Editing an antibody Fv against lysine N-acyltransferase MbtK

The target was lysine N-acyltransferase MbtK from Kitasatospora: MLRTGWVYERAVDGFGTVRLRPVDPVADVDLIHAWVTEPRASFWGMGELSRSQVLGIYRHLDALPTHRAHLAYRDDTPVALFHTYEPADDRISACYPVEPGDVGIHLLLGPTPGAAETGFTSVLFPELLRHALTGHSRIVGEPDARNAKVLARLERTGFSLHHEILLPATTDPEFTQAEKLARLVFFTPDKLPASS

The starting Fv, numbered sequentially along each chain, was: VH: QVQLVESGGGSVQPGRSLRLSCEASGFNFNFFEMHWVRQPPGKGLEWVSSIDLEGEDKAYADSVKGRFTISRDNARNSLYLQMNSLRLEDTAFYYCAKINLDITSGFAALAYWGQGTLVTVSS VL: QSVLTQPPSASGTPGQRVTISCSGSSSDFGRLYIYWYQQLPGTAPKLLIYRNTNRPSGVPDRFSGSRSGTSASLAISGLRSEDEADYYCAAADPGLKGGTVFGTGTKVTVL

A model of the two together, with the target as the first chain:
Amino acid sequence: MLRTGWVYERAVDGFGTVRLRPVDPVADVDLIHAWVTEPRASFWGMGELSRSQVLGIYRHLDALPTHRAHLAYRDDTPVALFHTYEPADDRISACYPVEPGDVGIHLLLGPTPGAAETGFTSVLFPELLRHALTGHSRIVGEPDARNAKVLARLERTGFSLHHEILLPATTDPEFTQAEKLARLVFFTPDKLPASS
Amino acid sequence: QVQLVESGGGSVQPGRSLRLSCEASGFNFNFFEMHWVRQPPGKGLEWVSSIDLEGEDKAYADSVKGRFTISRDNARNSLYLQMNSLRLEDTAFYYCAKINLDITSGFAALAYWGQGTLVTVSS
Amino acid sequence: QSVLTQPPSASGTPGQRVTISCSGSSSDFGRLYIYWYQQLPGTAPKLLIYRNTNRPSGVPDRFSGSRSGTSASLAISGLRSEDEADYYCAAADPGLKGGTVFGTGTKVTVL
């Protein structure tokens, strides 16, 4: 099965067509490496990594049955890196009572290729959340507790901000995850903007 | 459990060649860049060479450039160092090393090392 | 040639504090993280400190790292006989992408 087909496609009036496709680690690593190593991506946790190290991480994620990495497009331009995962199979399951239908997310916006566009994320993010909720009933997020800009964005988007959680360090022999202080957040379908 | 086992060391005369091997297990070898680091007996550590996970990007210390070739066989979980035109100063324990990738802290460090294999160059 | 220079030796009695310096030859080291390795006699190196100040799981808190400019320091508080080892700082090579520079090494002796 080819991994380059669109898994989400929706025209949004006044914005363009939002599309998602799975990441192809080999084909996409140069783009992903450029994005994750920019100073603005510091909370993504890959800022010091080489291209080869980023490729290794995305090959690892691609091998996991409980994780999906996608590139989001506006028309034909890649604009965001969007991960979904099953919380029951993630270290976050030690930090809150996972419910059936929960889906975890991570989002990294790509750079603005020119003048900043007012409301860009306000249009794009709900489309990504709509995709993540296909087949799920609640989104869980774990942004770094120090990331005030993302926390404010999440609240404006309709996330419920809960208490801080300490994600435990893992000892996976291939890839480690250091301990992380995060803010537990949830999003439910009733908070999505009305369908257009 | 990550294991790295070096082999192929021995005693040779200057100008001769040796090939070192490192057999890896306990992890997905083809997800990681690999390194060779050497240590002359009683002396400090010297980085020698690295190779990316696909075997395309290679780096060498100036002291070995043009004489040593790093390679890997991902189907066999093996790392190699071909050492040509050996000199007295190449006498050392040679370690195979794997990085630890910490995706939360965003660091890469040489955290897993083999036992080393001794190369002695003497006339 | 990029170099990280350490004193060749340091010593202390049990319970004392020992400090090991690591000095970069290039101003470029100022923007690179410093790592520390411990090498017990007859063994391979073990990662002791990453990113200037952080300890991996299992490393006692009596080991601490610090950073100032192009220089770094490892401190061993409450020195014990098992700390007798060689210690190396390390960083990415500022002059060779993909390369690593190890410090010249410090032998710590417990008197």

All structures and effects on binding described here were computed, and none was tested experimentally.

The first step was heavy Asn100Gln, and the predicted result was an improvement. The asparagine had hydrogen-bonded to target Thr176. Glutamine, one methylene longer, rested against that threonine and bonded to the backbone of target Glu174 instead. The extra reach probably suited the amide to this target loop, and the variant became the reference.

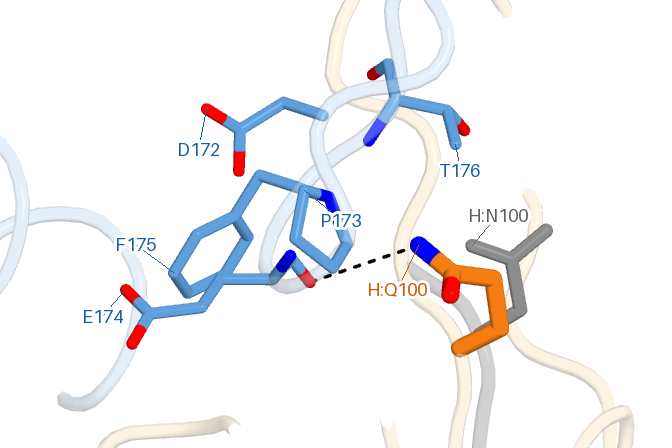
Heavy Asn100Gln near target Glu174 and Thr176, with the old side chain in gray, the new one in orange and target residues in blue. In every panel, a dashed line is a polar contact in that particular model; the discussion ignores those that don't recur across predictions.

The next step paired heavy Ile103Phe with heavy Thr104Asn, and scoring suggested poorer binding. The phenyl ring kept isoleucine's contacts and added target His60, Leu61 and Phe175. Heavy Asn104 still bonded to target Arg91, but lost threonine's backbone bond to target Ala178 and its packing against Gln177, Ala178 and Lys180. In this pose, those losses may have outweighed the ring's gains. Neither edit was kept.

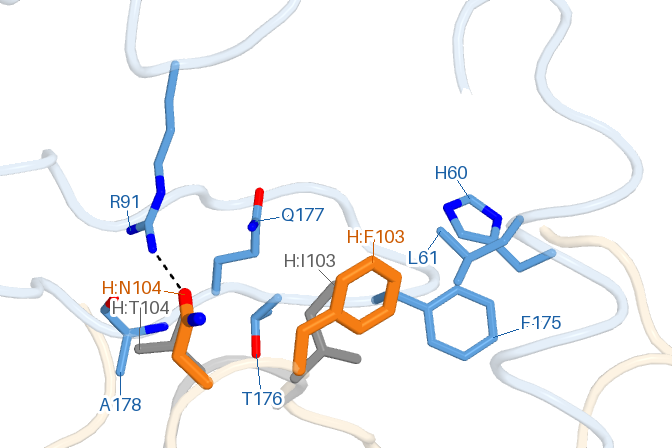
Heavy Ile103Phe and Thr104Asn with target His60, Leu61, Arg91 and Ala178.

Following heavy Phe32Lys and heavy Gly106Thr, the complex showed severely impaired predicted binding, and the model could not place the binder reliably. In the reference, heavy Phe32 lay against target Glu174 and Phe175, while heavy Gly106 bonded backbone to backbone with target Gly45. Losing an aromatic surface or crowding a close backbone approach could each have been responsible. The reference stood.

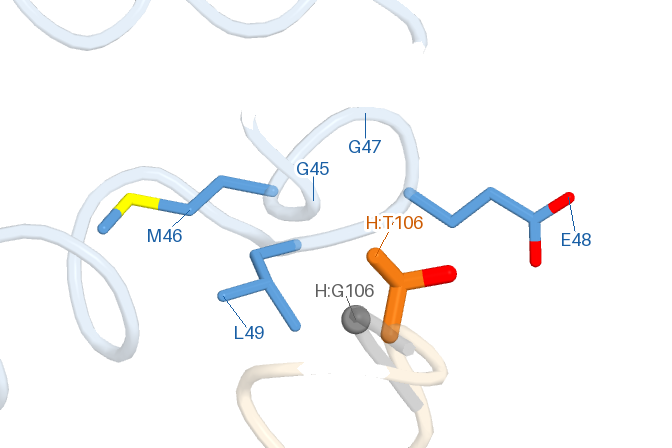
Heavy Gly106Thr beside target Gly45 through Leu49.

Heavy Gln100Asn with heavy Thr104Asn was a large predicted setback and was discarded. The first edit undid the earlier gain, giving up the backbone bond to target Glu174. Heavy Asn104 only grazed the target, losing threonine's bonds to target Arg91 and Ala178, and heavy Leu101 and Asp102 both lost bonds to target Thr176. The CDR-H3 loop seemed to have loosened along this stretch.

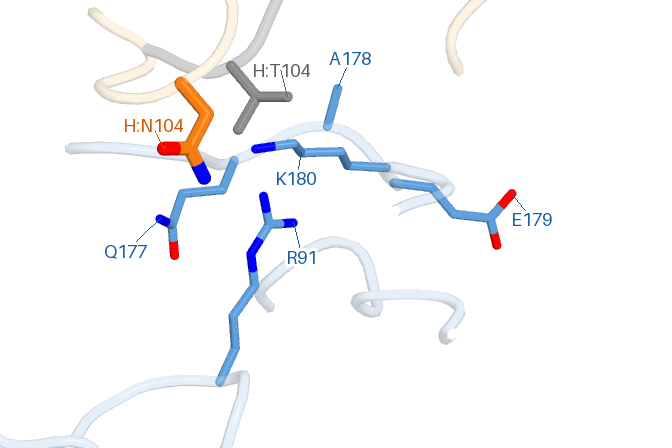
Heavy Thr104Asn near target Arg91, Gln177 and Ala178.

Scoring heavy Lys98His with heavy Tyr112Leu suggested weaker binding, so the reference remained. Both original residues had only brushed the target, the lysine at Pro173 and Glu174 and the tyrosine at Pro173. Histidine still skimmed target Glu174, and leucine made no lasting contact. Such marginal changes did not explain the result well.

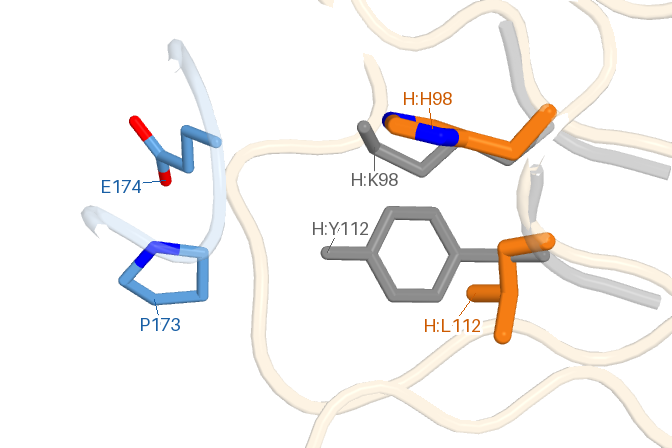
Heavy Lys98His and Tyr112Leu near target Pro173 and Glu174.

After heavy Gly26Pro and heavy Gly106Ala, predicted binding fell sharply, and both edits were dropped. Heavy position 26 had no stable target contact in either form. Heavy Ala106 kept the backbone bond to target Gly45 and added packing against Gly45 and Met46, so lost contacts were no explanation. Glycine permits backbone angles that other residues resist, and either replacement may have strained its loop.

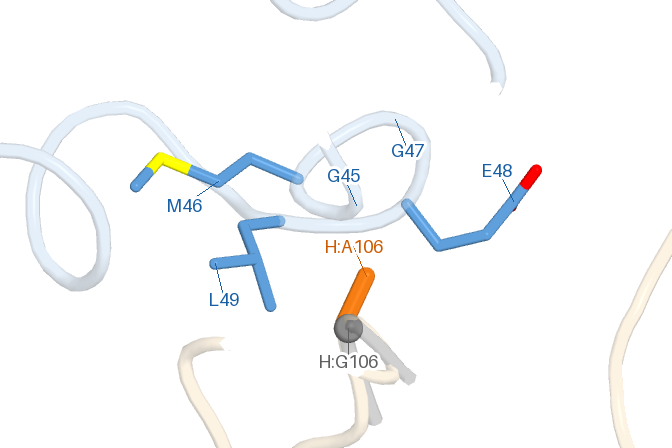
Heavy Gly106Ala beside target Gly45 and Met46.

The step combining heavy Leu53Val, Ile99Ala and Tyr112Arg was a large predicted improvement. The shorter heavy Val53 gave up target Arg59, stayed against target Ser52 and Leu55, and gained a backbone hydrogen bond to Ser52. Heavy Ala99 lost only a faint contact with target Gln53. Heavy Arg112 replaced a glancing touch on target Pro173 with a salt bridge to Glu174.

The pose also shifted. Heavy Asn28 let go of target Glu174, while heavy Asn30, Phe31 and Asp52 gained contacts with target Arg59, Ala63 and Ser52, respectively. Smaller side chains and a new charge pair may together have reseated the binder, though no single edit could be credited. All three entered the reference.

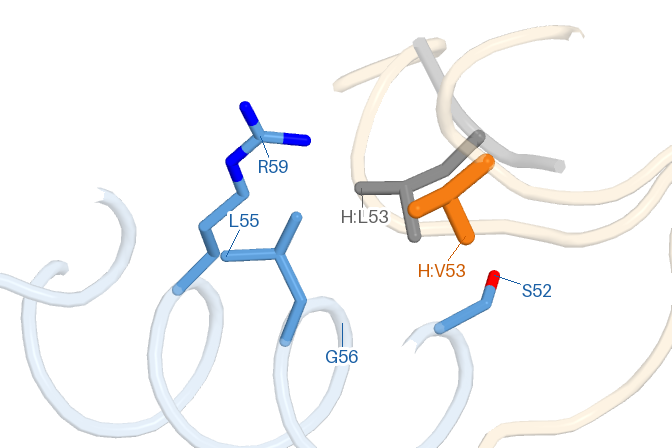
Heavy Leu53Val with target Ser52, Leu55 and Arg59.

Scoring heavy Glu33Arg, heavy Gly106Gln and light Arg55Leu together suggested much poorer binding. The long, positive heavy Arg33 lost glutamate's hydrogen bond to target Gln53, and heavy Val53 lost its bond to target Ser52. Heavy position 106, whose backbone now bonded to target Gln53, kept that bond, and light position 55 remained at the fringe of target Thr171. Disruption around target Ser52 and Gln53 was a plausible cause. The edits were set aside.

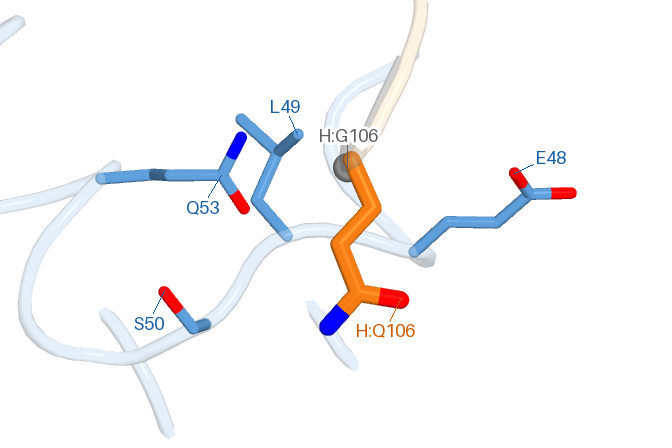
Heavy Gly106Gln near target Glu48, Leu49 and Gln53.

Following heavy Glu33Gln, Val53Met and Asp102Asn, predicted binding was greatly impaired, with no dependable model of the complex. The original residues had contacted target Gln53, Ser52 and Leu55, and Thr176, respectively. The edits removed two negative charges and lengthened a side chain against a target helix, but their effects could not be separated. None was retained.

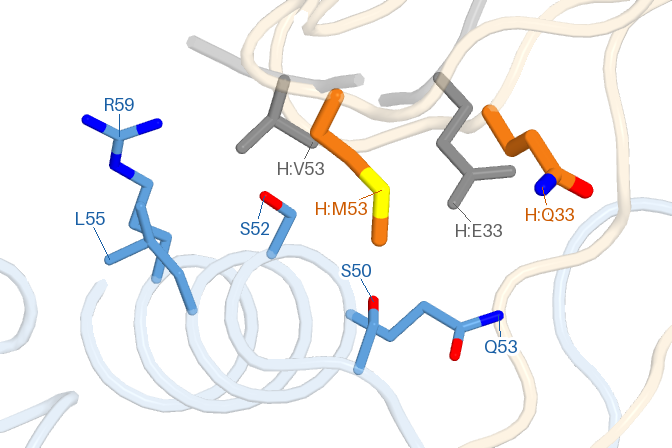
Heavy Val53Met and Glu33Gln near target Ser52, Gln53 and Leu55.

Heavy Glu33Val, made alone, was a predicted setback. Valine's side chain cannot hydrogen-bond, so the link to target Gln53 vanished, leaving only a slight touch on target Ser52. This suggested that the position needed a polar group able to reach those residues. Glutamate stayed.

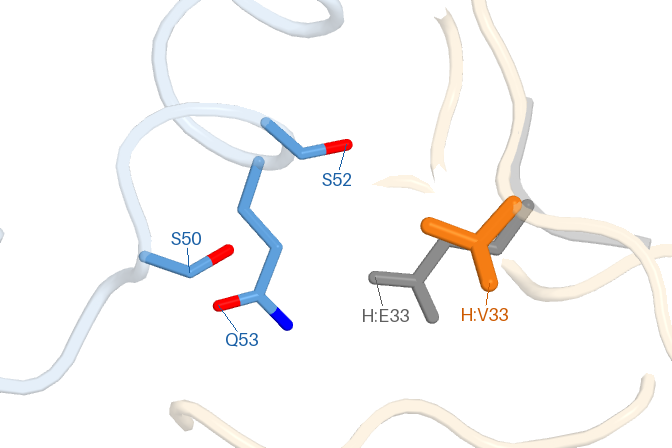
Heavy Glu33Val near target Ser50, Ser52 and Gln53.

Scoring heavy Gly106Asp with light Arg55Asn suggested far weaker binding and yielded no trustworthy pose, so the reference held. The glycine had bonded through its backbone to target Gln53, whereas the arginine had hardly reached target Thr171. A carboxylate near target Glu48 might have been repelled, but the failure of uncharged replacements too, always alongside other edits, hinted at a more general need for glycine.

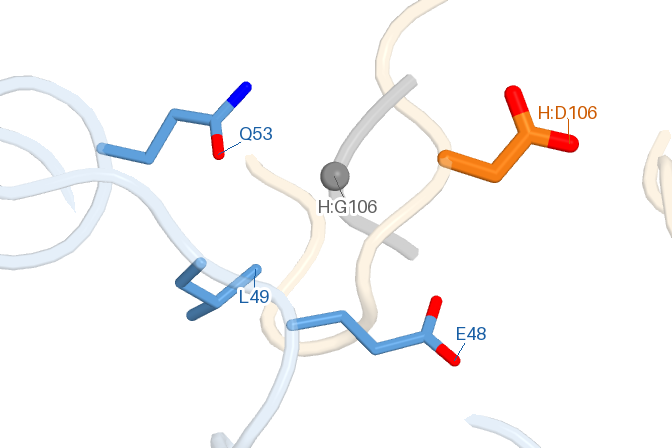
Heavy Gly106Asp laid onto the reference pose, near target Glu48, Leu49 and Gln53.

Heavy Ile103Phe and Thr104Asn were then applied to the current reference, and the complex showed improved predicted binding. The ring exchanged target Phe175 for His60 and Leu61 while keeping Ile57, Gln177 and the backbone bond to Thr176. Heavy Asn104 preserved the backbone bond to target Ala178 and added one to target Gly45. Elsewhere, heavy Ala111 left target Pro173 and light Arg51 lost its bond to target Thr176.

This same pair had been a setback earlier, when the asparagine lost target Ala178. The shifted pose probably let the ring spread over the helix without that sacrifice. Both edits were carried forward.

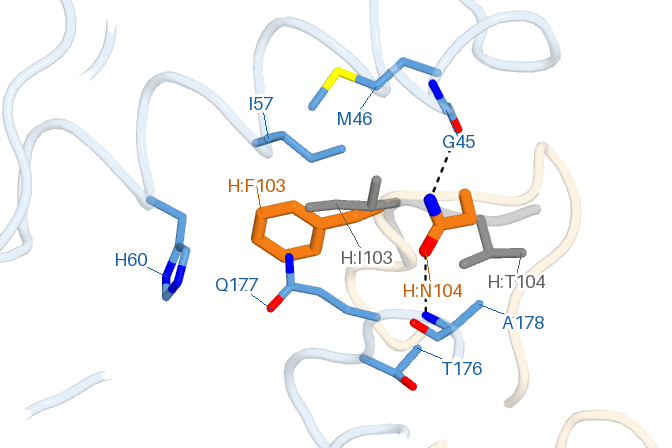
Heavy Ile103Phe and Thr104Asn with target Gly45, Ile57, His60 and Ala178.

Heavy Leu101Phe with heavy Ser105Val was a large predicted setback and was rejected. Heavy Phe101 kept leucine's contacts with target Gly56, His60 and Phe175 and its backbone bonds to Glu174 and Thr176, and it added Ile57. However, heavy Phe103 lost target His60, and heavy Asn30 lost packing against target Arg59. The new ring may have crowded its neighbors, although heavy Val105, still peripheral to target Glu48 and Leu49, could also have contributed.

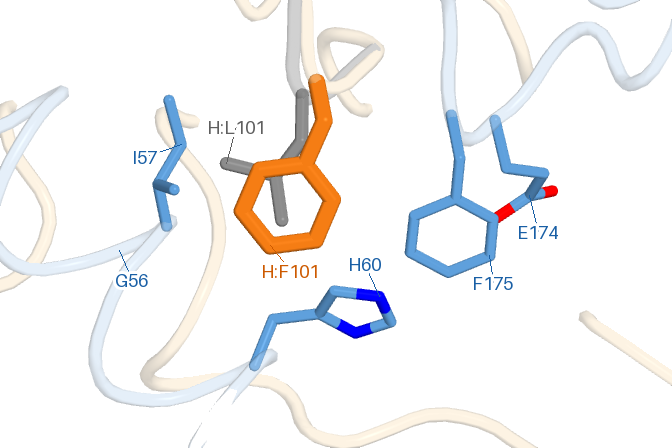
Heavy Leu101Phe among target Gly56, Ile57, His60 and Phe175.

Scoring heavy Glu33His with heavy Lys98Asn suggested essentially unchanged binding. Histidine stayed against target Gln53 and hydrogen-bonded to target Ser52 instead. Heavy Lys98, by now salt-bridged to target Glu174, gave way to an asparagine that hydrogen-bonded to it, and heavy Phe32 and Ala111 also closed on that glutamate. One set of polar contacts apparently substituted for another, and the reference was kept.

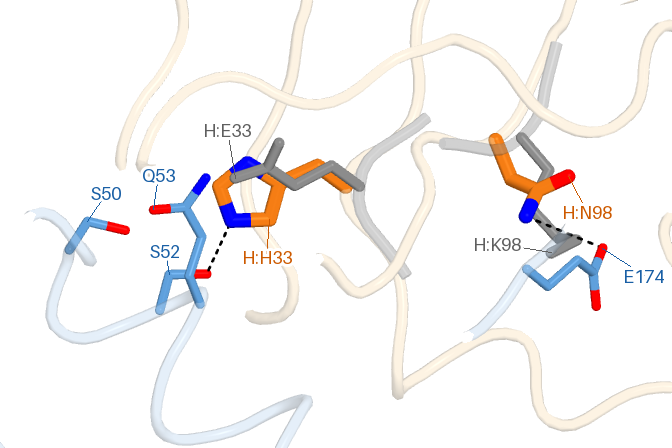
Heavy Glu33His and Lys98Asn with target Ser52, Gln53 and Glu174.

Following heavy Asp102Glu and Asn104Glu, modeled binding was strongly impaired. Heavy Glu102 hydrogen-bonded to target Thr176, where aspartate had simply rested. Heavy Glu104 kept the bond to target Ala178 and met Gln177, but lost target Gly45. Heavy Glu33 also lost its bond to target Gln53, and heavy Phe103 slipped off target His60. The longer acidic side chains may have displaced the loop. Neither was adopted.

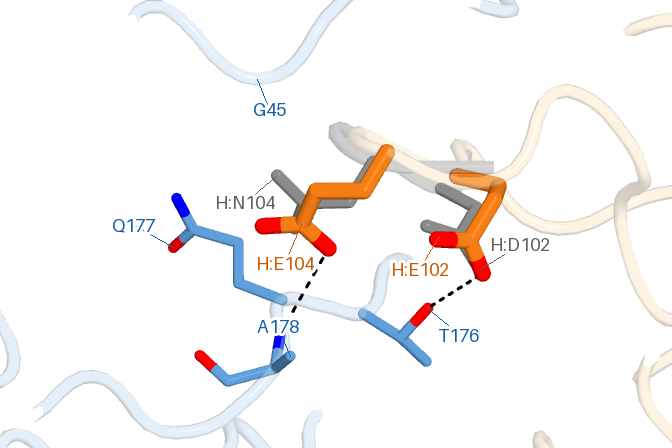
Heavy Asn104Glu and Asp102Glu near target Gly45, Thr176 and Ala178.

Heavy Phe103Tyr with heavy Ser105Thr was predicted to be a neutral change, leaving the reference in place. Tyrosine kept the ring's contacts and added a hydrogen bond to target His60, while threonine, like serine, only skirted target Glu48, Leu49 and Gln53. The new bond may merely have repaid the cost of removing water from the hydroxyl.

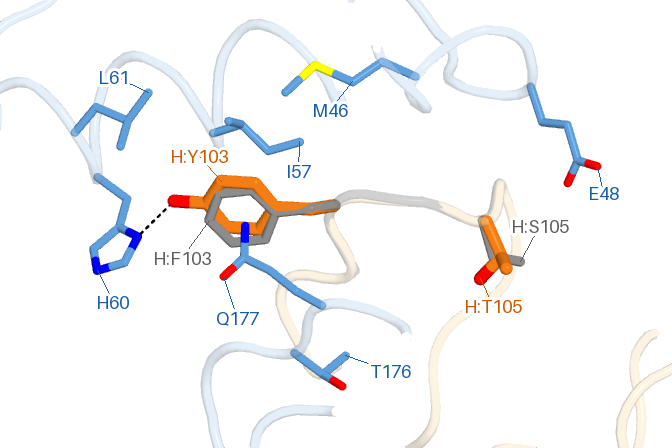
Heavy Phe103Tyr and Ser105Thr near target Glu48, Ile57, His60 and Leu61.

Scoring light Tyr50Ala suggested about the same binding, and it was not kept. This framework tyrosine had bonded to the backbone of target Thr170 and leaned on Thr176, and alanine did neither. Heavy Gln100 and light Arg51 picked up contacts with target Thr176, possibly compensating, while heavy Phe103 traded target His60 for Met46.

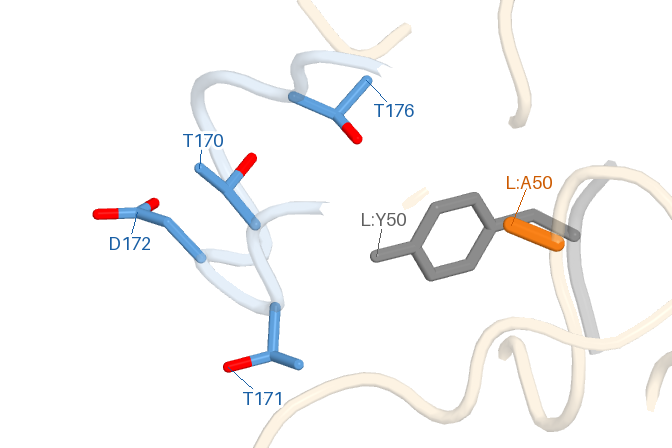
Light Tyr50Ala near target Thr170 and Thr176.

The best design overall carried heavy Leu53Val, Ile99Ala, Asn100Gln, Ile103Phe, Thr104Asn and Tyr112Arg. It was predicted to bind far better than the start, with a confidently modeled interface. Its sequence was: VH: QVQLVESGGGSVQPGRSLRLSCEASGFNFNFFEMHWVRQPPGKGLEWVSSIDVEGEDKAYADSVKGRFTISRDNARNSLYLQMNSLRLEDTAFYYCAKAQLDFNSGFAALARWGQGTLVTVSS VL: QSVLTQPPSASGTPGQRVTISCSGSSSDFGRLYIYWYQQLPGTAPKLLIYRNTNRPSGVPDRFSGSRSGTSASLAISGLRSEDEADYYCAAADPGLKGGTVFGTGTKVTVL

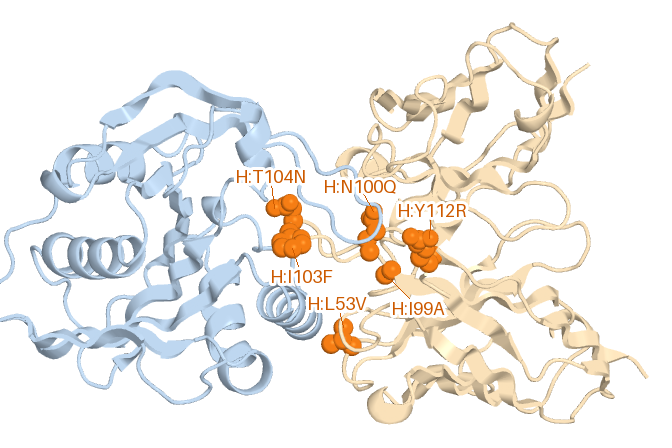
The whole final complex, with the target in pale blue, the binder in pale orange and side chains that differ from the start as orange spheres.

The predictions favored an interface carried mainly by the heavy chain, spanning the target's helical surface from Arg51 to Ala63 and its loop from Pro173 to Ala178. In CDR-H3, they favored glutamine at heavy 100, leucine at heavy 101 and, in the shifted pose, phenylalanine or tyrosine at heavy 103. Heavy 101 and 103 laid hydrophobic side chains on the helix while their backbones bonded to the loop. That pose also suited asparagine at heavy 104, linking target Gly45 and Ala178. The favored combination included compact residues at heavy 53 and 99 and arginine at heavy 112 facing target Glu174. Heavy 33 did best with a hydrogen-bonding partner for target Ser52 or Gln53, such as glutamate or histidine, whereas light Tyr50 was dispensable.

The predictions disfavored valine at heavy 33. Less certainly, because the edits came in groups, they argued against replacing heavy Gly106 or Phe32, enlarging heavy Leu101, and placing glutamates at heavy 102 and 104.